# Pairing a minibinder with a strand of a DNA binding protein

A lone lysine is the only positive charge along an otherwise acidic and hydrophobic strand of the target, a DNA binding protein. That strand and a neighbouring helix form the site for a 91-residue minibinder. All structures and binding outcomes here are computed predictions, not measurements.

Target: MAGPKPFNDTLVQLRYGELHDELTDAINEVVTKVASTQKAGKITLTLAFKSGKGGQIEIADELKVVLPKEEKGSTIMFATPEGNLTRQDPRQQTFEGIRSVDQELQARKDAEAPAALQVRAAAGGA

Starting binder: SDYDLPDRLSSDARRVRVRADFESGTRVIVTLPNTPDLFENVLALIRRNADPDRGRPTLRAFQLSDNRYRIRVTYPDGESLNAYVDLRALQ

This is the structural model for those sequences.
């Protein structure tokens, strides 16, 4: 009883509970965004105290919320010699004599003729 | 829609709730007195909450509606973003 008043008791009195409600909303919003983006957010509360001429204390508050941004992503495309954009890498053809296991497995699963018709594929620009 | 900022809100209210939403994802909420310095204090709020690593920005205000403003924040490197300011008179 003789010690300092609990901070929460003072907090709920600031601006008749508006600050408490704003902090409640801010926490919910920050937690939601952090969970969805997996990026950090921050809440900063600043309380400024000033003495008045009648001996009263004026309390000003500032609430800053830093939300993580949703990533919009980017589009990867490749330039053609004509200066156009294409989604397929023109140089992603199979090198003769150089293949990965995945490429060999994929070719067999397709049940297509091997990509031995490279001349046609290169000419078609697929 | 440019530099024509008033000194204060025309309301009789003594206090104004100011919310600034930066395109960066920063949001600042403060209560300011409704005095002739109100909008100077709003611009100061925007400036002190701008990115400190990019130097001191130039601010330009555009009124969107009676109590809404767009503040364009332009850094010395030429990059810019907007901060959207909402003001609400308090009793």
């Amino acid at each position: 009883m003789a010690g300092p008043k609990p901070f929460n008791d003072t907090l709920v009195q600031l601006r008749y509970g508006e600050l408490h409600d704003e902090l409640t909303d801010a926490i919910n919003e920050v937690v939601t965004k952090v969970a969805s983006t997996q990026k950090a957010g921050k809440i900063t509360l600043t309380l400024a105290f000033k003495s008045g001429k009648g001996g009263q204390i004026e309390i000003a508050d500032e609430l800053k919320v830093v939300l993580p941004k949703e990533e919009k992503g980017s589009t990867i495309m490749f330039a053609t010699p004509e200066g156009n954009l294409t989604r397929q890498d023109p140089r992603q053809q199979t090198f003769e004599g150089i293949r990965s296991v995945d490429q060999e497995l994929q070719a067999r699963k397709d049940a297509e003729a091997p990509a031995a018709l490279q001349v046609r594929a290169a000419a078609g620009g697929a | 829609s440019d530099y024509d900022l008033p000194d204060r809100l025309s309301s009789d209210a003594r206090r104004v709730r100011v919310r600034a939403d930066f395109e960066s994802g920063t949001r600042v909420i403060v209560t300011l007195p409704n005095t002739p310095d109100l909008f100077e204090n709003v611009l100061a709020l925007i400036r002190r909450n701008a990115d400190p690593d990019r130097g001191r920005p130039t601010l330009r205000a555009f009124q969107l509606s009676d109590n809404r403003y767009r503040i364009r924040v332009t850094y010395p490197d030429g990059e810019s973003l907007n901060a959207y300011v909402d003001l609400r008179a308090l009793q």

The binder's second strand pairs with the target's, with backbone hydrogen bonds from binder G25, R27 and I29 to target L67, V65 and L63. Binder T26 and V28 rest against that lysine, K64. Binder R17 forms salt bridges with target E22 and D61, and binder R48 with target E62. Every swap below is in the binder.

## 1. Positions 28 and 29

The mutant combines V to R at position 28 with I to F at position 29. Predicted engagement of the target wanes, and no reliable complex emerges. V28 had touched target E62 and K64, while I29 paired with target L63. Arginine may repel the lysine, or phenylalanine may crowd the strand pairing.

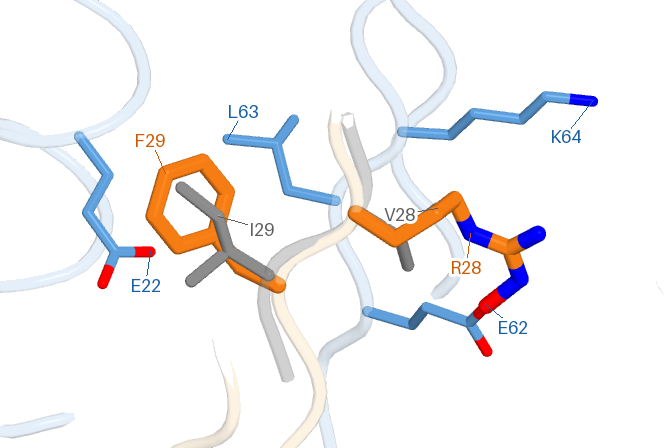
V to R at 28 and I to F at 29 by target E22, E62, L63 and K64, with old side chains gray, new ones orange and target residues blue. Each close-up shows one of several predicted models, with close polar atoms joined by dashes; the text goes by what most predictions agree on, which may be fewer bonds.

## 2. Position 10

With S to P at position 10, modelled binding stays level. Neither residue in this loop keeps contact with the target, and the swap is not retained.

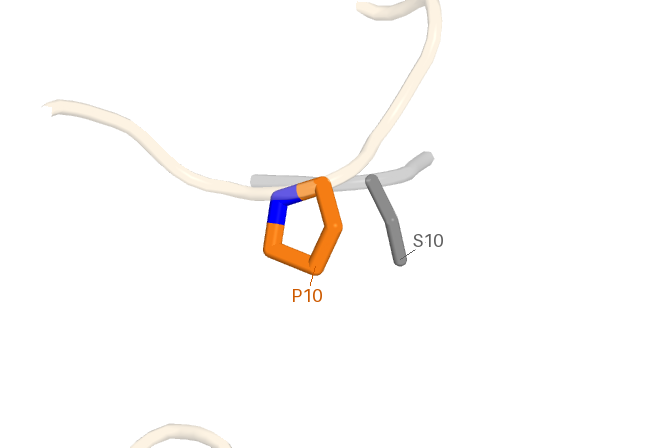
S to P at 10, with no target residue near enough to show.

## 3. Position 27

The binder with R to Y at position 27 is predicted to outbind the starting design and becomes the best design so far. The salt bridge to target E29 gives way to a hydrogen bond, and the backbone bond to target V65 survives. The tyrosine also lies against target E29, V65 and L67. It probably suits this mixed patch by offering both a polar tip and a ring to cover hydrophobic side chains.

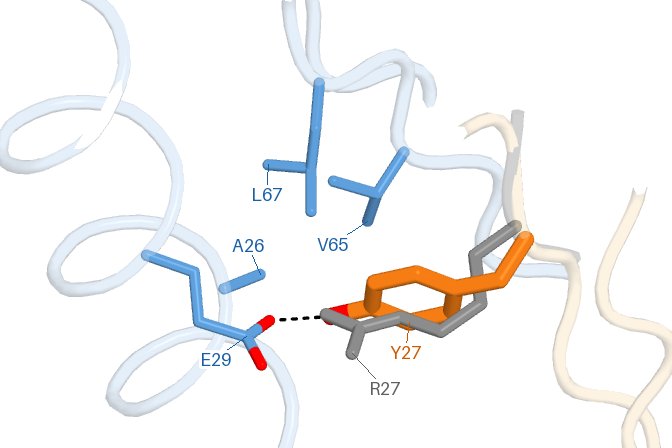
R to Y at 27 beside target A26, E29, V65 and L67.

## 4. Positions 28 and 30

With V to Y at position 28 and V to S at position 30, computed engagement weakens. Y28 touches target K64 but loses the valine's contact with E62, which S30 still meets. Binder N49 also stops leaning on K64. Looser packing across these two target residues may explain the decline.

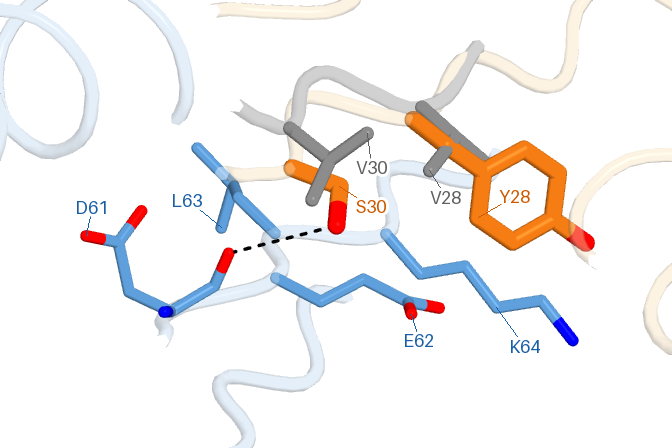
V to Y at 28 and V to S at 30 near target D61, E62, L63 and K64.

## 5. Position 86

With D to R at position 86, predicted binding holds steady. This position on the fifth strand has no lasting target contact with either charge, and the design keeps its aspartate.

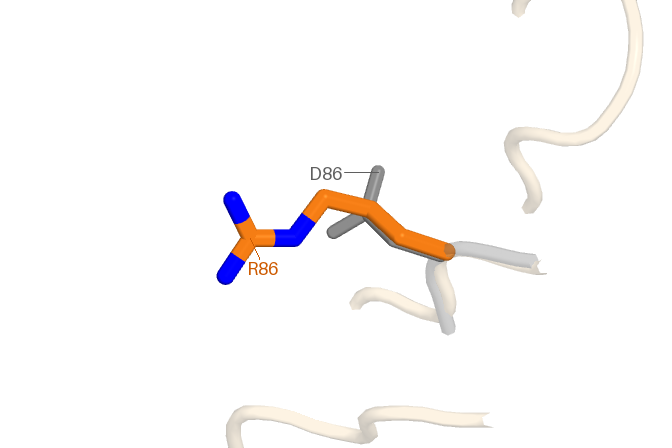
D to R at 86, with no target residue in range.

## 6. Positions 28 and 29

The binder with V to L at position 28 and I to T at position 29 underperforms the best design so far in the prediction. L28 keeps target K64 but loses E62. T29 keeps the backbone bond but gives up the isoleucine's packing against target E22. These losses seem to outweigh a salt bridge gained between binder R17 and target D61.

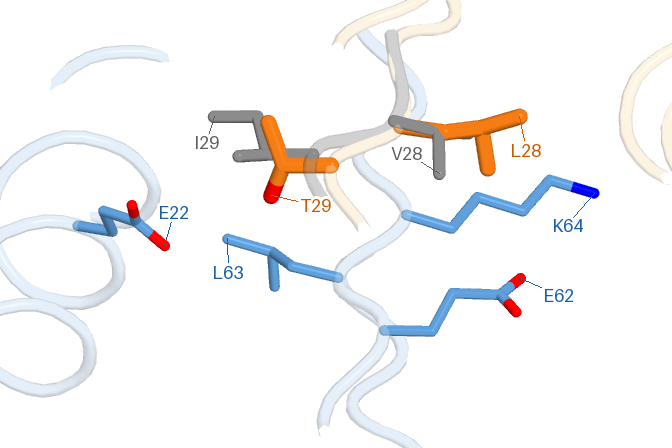
V to L at 28 and I to T at 29 near target E22, E62, L63 and K64.

## 7. Position 4

With D to E at position 4, modelled engagement is essentially unchanged. Neither acid in this loop holds on to the target. Binder R17 settles against target E22 without evident benefit, and the swap is dropped.

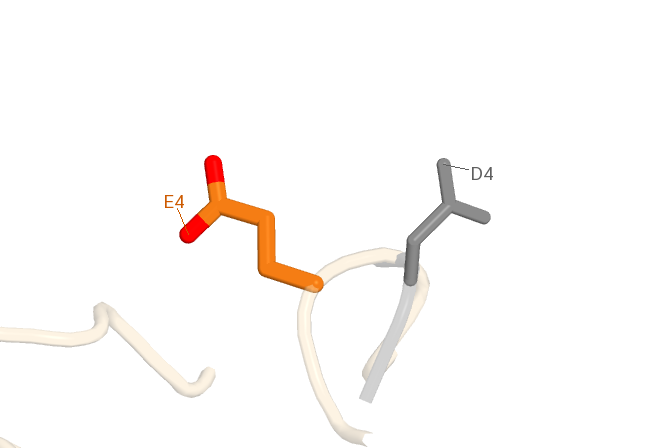
D to E at 4, with no target residue close enough to draw.

## 8. Positions 27 and 29

With Y to R at position 27 and I to T at position 29, predicted binding falls. Arginine restores the salt bridge to target E29 but loses the ring's cover of V65 and L67, while threonine leaves target E22. Both backbone bonds persist, which suggests that side-chain packing matters beyond strand pairing alone.

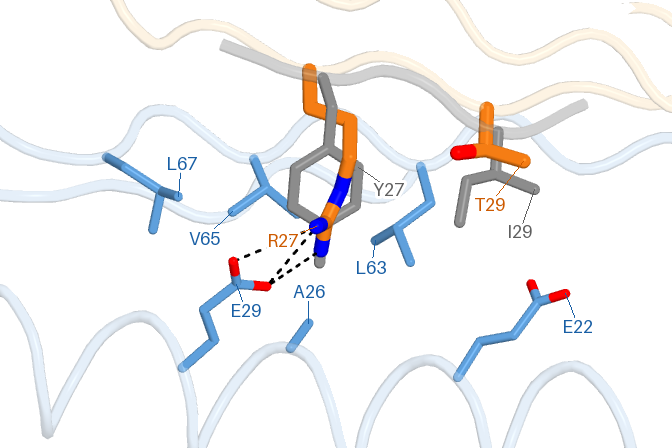
Y to R at 27 and I to T at 29 among target E22, E29, L63, V65 and L67.

## 9. Positions 27 and 35

The binder with Y to R at position 27 and T to D at position 35 is predicted to fall far short of the best design so far, with no dependable placement on the target. Losing the ring likely contributes, but other designs with R27 do dock. T35 sits in a loop without lasting target contact, so the contacts do not explain the size of the drop.

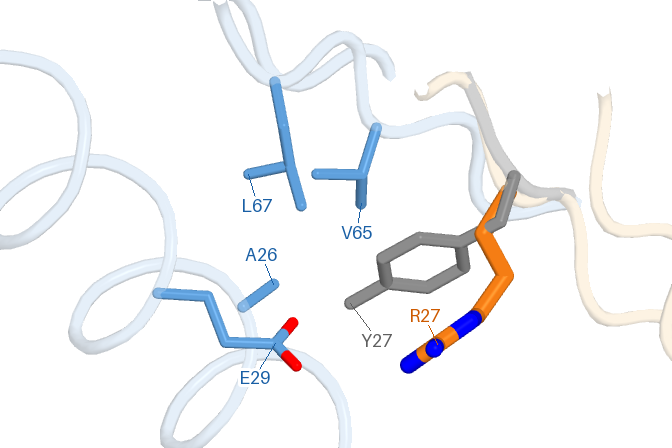
Y to R at 27 near target A26, E29, V65 and L67.

## 10. Position 27

With Y to E at position 27, computed engagement drops sharply and no convincing complex forms. Glutamate removes the ring that covered target V65 and L67. It would also bring a negative charge up to target E29, where tyrosine made a hydrogen bond, so repulsion probably compounds the lost packing.

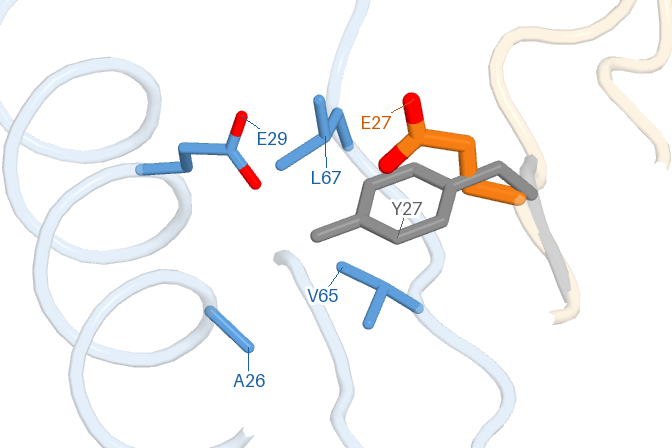
Y to E at 27 near target A26, E29, V65 and L67.

## 11. Positions 24 and 31

With S to Q at position 24 and T to E at position 31, modelled binding declines. Loop position 24 only grazes target L67 and K69 either way. T31 brushed target R15 and D61, whereas E31 makes a backbone bond to D61 but puts one acid beside another. That repulsion is a plausible cause, though neither swap is tested alone.

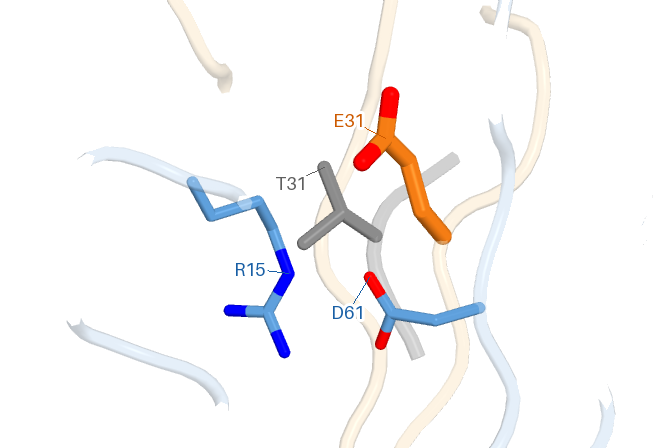
T to E at 31 beside target R15 and D61.

## 12. Position 23

The binder with E to F at position 23 is expected to bind less well than the best design so far. A hydrogen bond involving the backbone had tied this loop residue to target K69, which phenylalanine merely skims. The ring apparently gains nothing to replace that link.

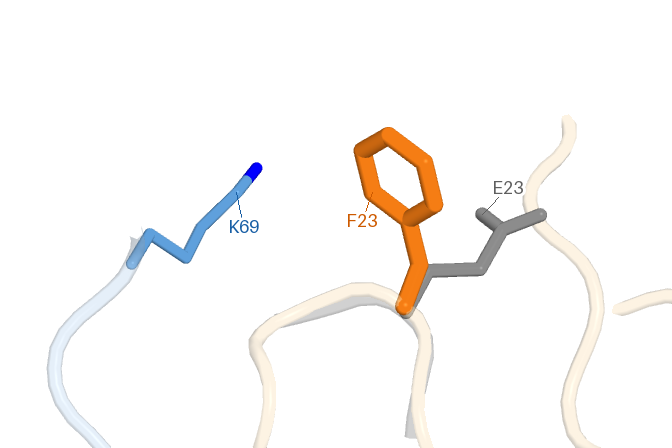
E to F at 23 beside target K69.

## 13. Positions 29 and 30

With I to L at position 29 and V to S at position 30, predicted engagement intensifies, and this mutant becomes the best design so far. L29 retains the backbone bond and the contact with target E22, and now nestles against target L63 too. S30 adds a hydrogen bond to target E62, which valine's side chain cannot make. Binder R17 also gains contacts with target R15 and D61. Leucine's shape and serine's hydroxyl may both help, although S30 also appeared in the weaker mutant 4.

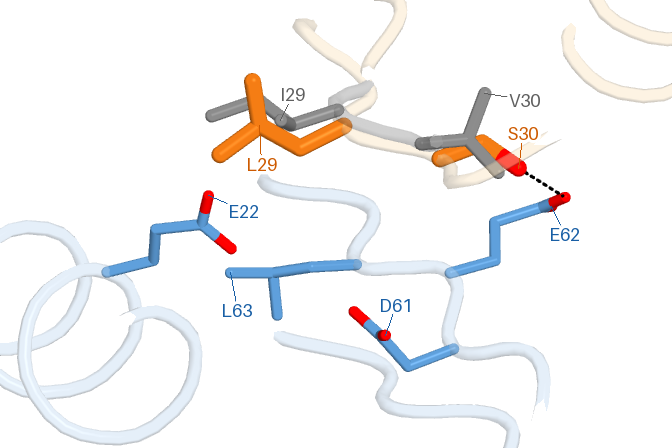
I to L at 29 and V to S at 30 near target E22, D61, E62 and L63.

## 14. Positions 27 and 48

With Y to W at position 27 and R to M at position 48, computed binding falls steeply. Tryptophan keeps the hydrogen bond to target E29 but packs against A26, L63 and V65, leaving L67. Methionine, on the binder's first helix, forfeits the salt bridge to target E62. Binder G25 regains its backbone bond to target L67, but binder T31 loses one to target D61, and binder R17 stops packing against target R15.

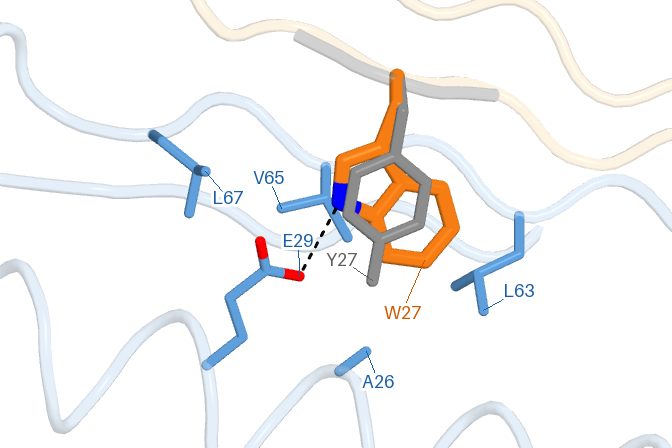
Y to W at 27 among target A26, E29, L63, V65 and L67.

## 15. Position 27

The binder with Y to W at position 27 alone also trails the best design so far in predicted binding. The larger ring again shifts toward target A26 and L63 and off L67, apparently a poorer fit than tyrosine. The decline is milder than in mutant 14, which suggests that R48 and its salt bridge are worth keeping.

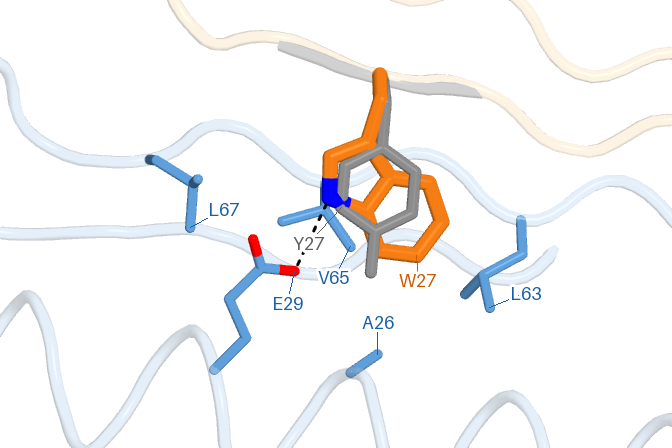
Y to W at 27 beside target A26, E29, L63, V65 and L67.

## 16. Positions 17 and 27

With R to L at position 17 and Y to N at position 27, modelled engagement collapses, leaving no trustworthy complex. Leucine on the first strand cannot replace the salt bridges to target E22 and D61. Asparagine is probably too small and polar to cover target V65 and L67. Either loss could be responsible.

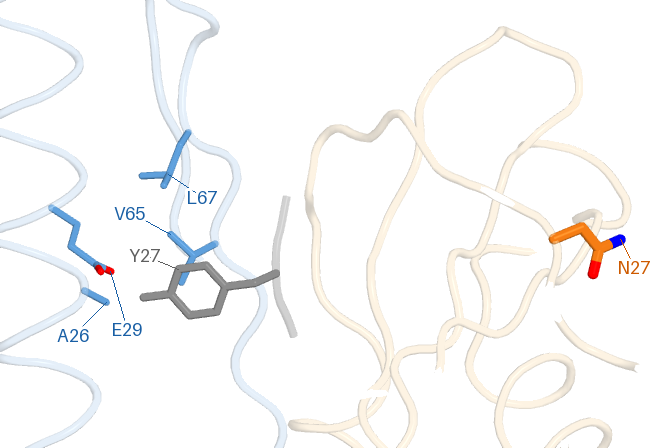
Y to N at 27 near target A26, E29, V65 and L67.

## 17. Positions 26 and 27

With T to V at position 26 and Y to R at position 27, predicted binding decreases. Valine rests on target K64 as threonine did, and binder G25 recovers its backbone bond to target L67. Arginine again trades the ring's packing for a salt bridge to target E29, the likelier cause given mutant 3.

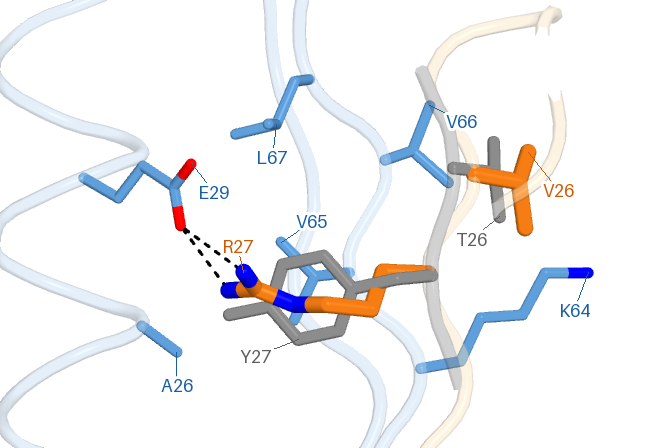
T to V at 26 and Y to R at 27 near target E29, K64, V65 and L67.

## 18. Positions 24 and 28

The binder with S to D at position 24 and V to Y at position 28 is predicted to outbind the best design so far, and both swaps are kept. D24 still only grazes target L67 and K69, though its charge may complement that lysine. Y28 lies across both target E62 and K64, whereas in mutant 4, beside I29, it packed only against K64. Binder G25 bonds to the backbone of target L67 and binder T31 gains a hydrogen bond to target D61, while binder N49 lets go of K64. Neither swap can be credited alone.

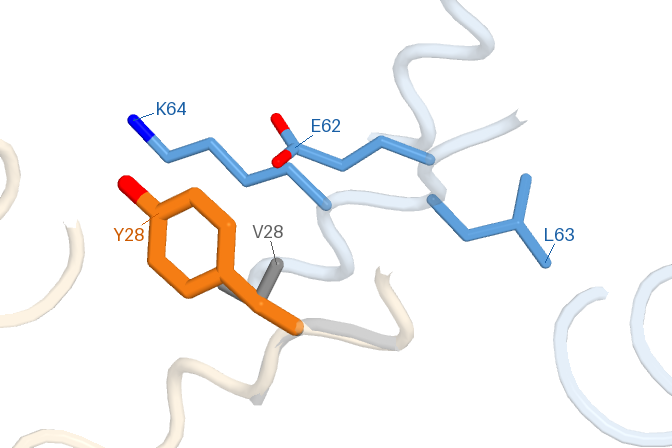
V to Y at 28 beside target E62, L63 and K64.

## What this target wants

The best design overall is mutant 18, which carries D24, Y27, Y28, L29 and S30. Its modelled interface is confident, and its predicted binding is far better than the start's.

Final binder: SDYDLPDRLSSDARRVRVRADFEDGTYYLSTLPNTPDLFENVLALIRRNADPDRGRPTLRAFQLSDNRYRIRVTYPDGESLNAYVDLRALQ

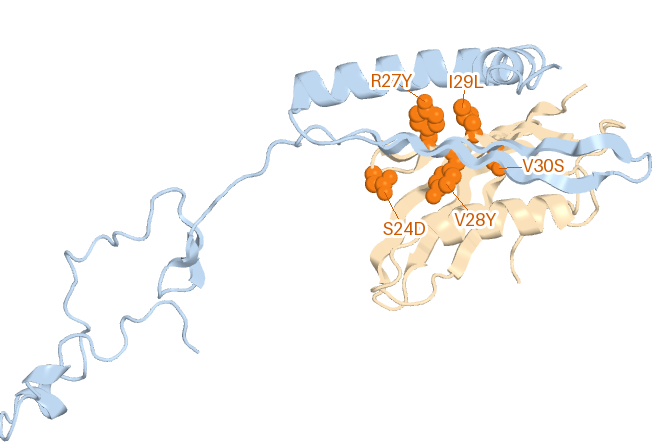
The final complex, with the target pale blue, the binder pale orange and side chains changed from the start as orange spheres.

The predictions favor a binder strand paired through positions 25, 27, 29 and 31 with target L67, V65, L63 and D61. The clearest preference is tyrosine at 27, which covers target V65 and L67 while hydrogen bonding to E29. Arginine and tryptophan there are less favored, and glutamate much less.

Leucine at 29, against target E22 and L63, is favored together with serine at 30, bonded to target E62. Position 28 appears to need a side chain spanning target E62 and K64, as valine does and tyrosine can in the right setting. Around the strand, the predictions favor keeping binder E23 by target K69 and binder R48 by target E62. The final model also has salt bridges from binder R14, R17 and R88 to target E58, E22 and D61, and E18 respectively.

The predictions argue against acids facing target E29 or D61, and against swaps that give up packing, as threonine at 29 does, although some of this evidence comes from paired swaps. The swaps at binder positions 4, 10 and 86, away from the interface, make little predicted difference.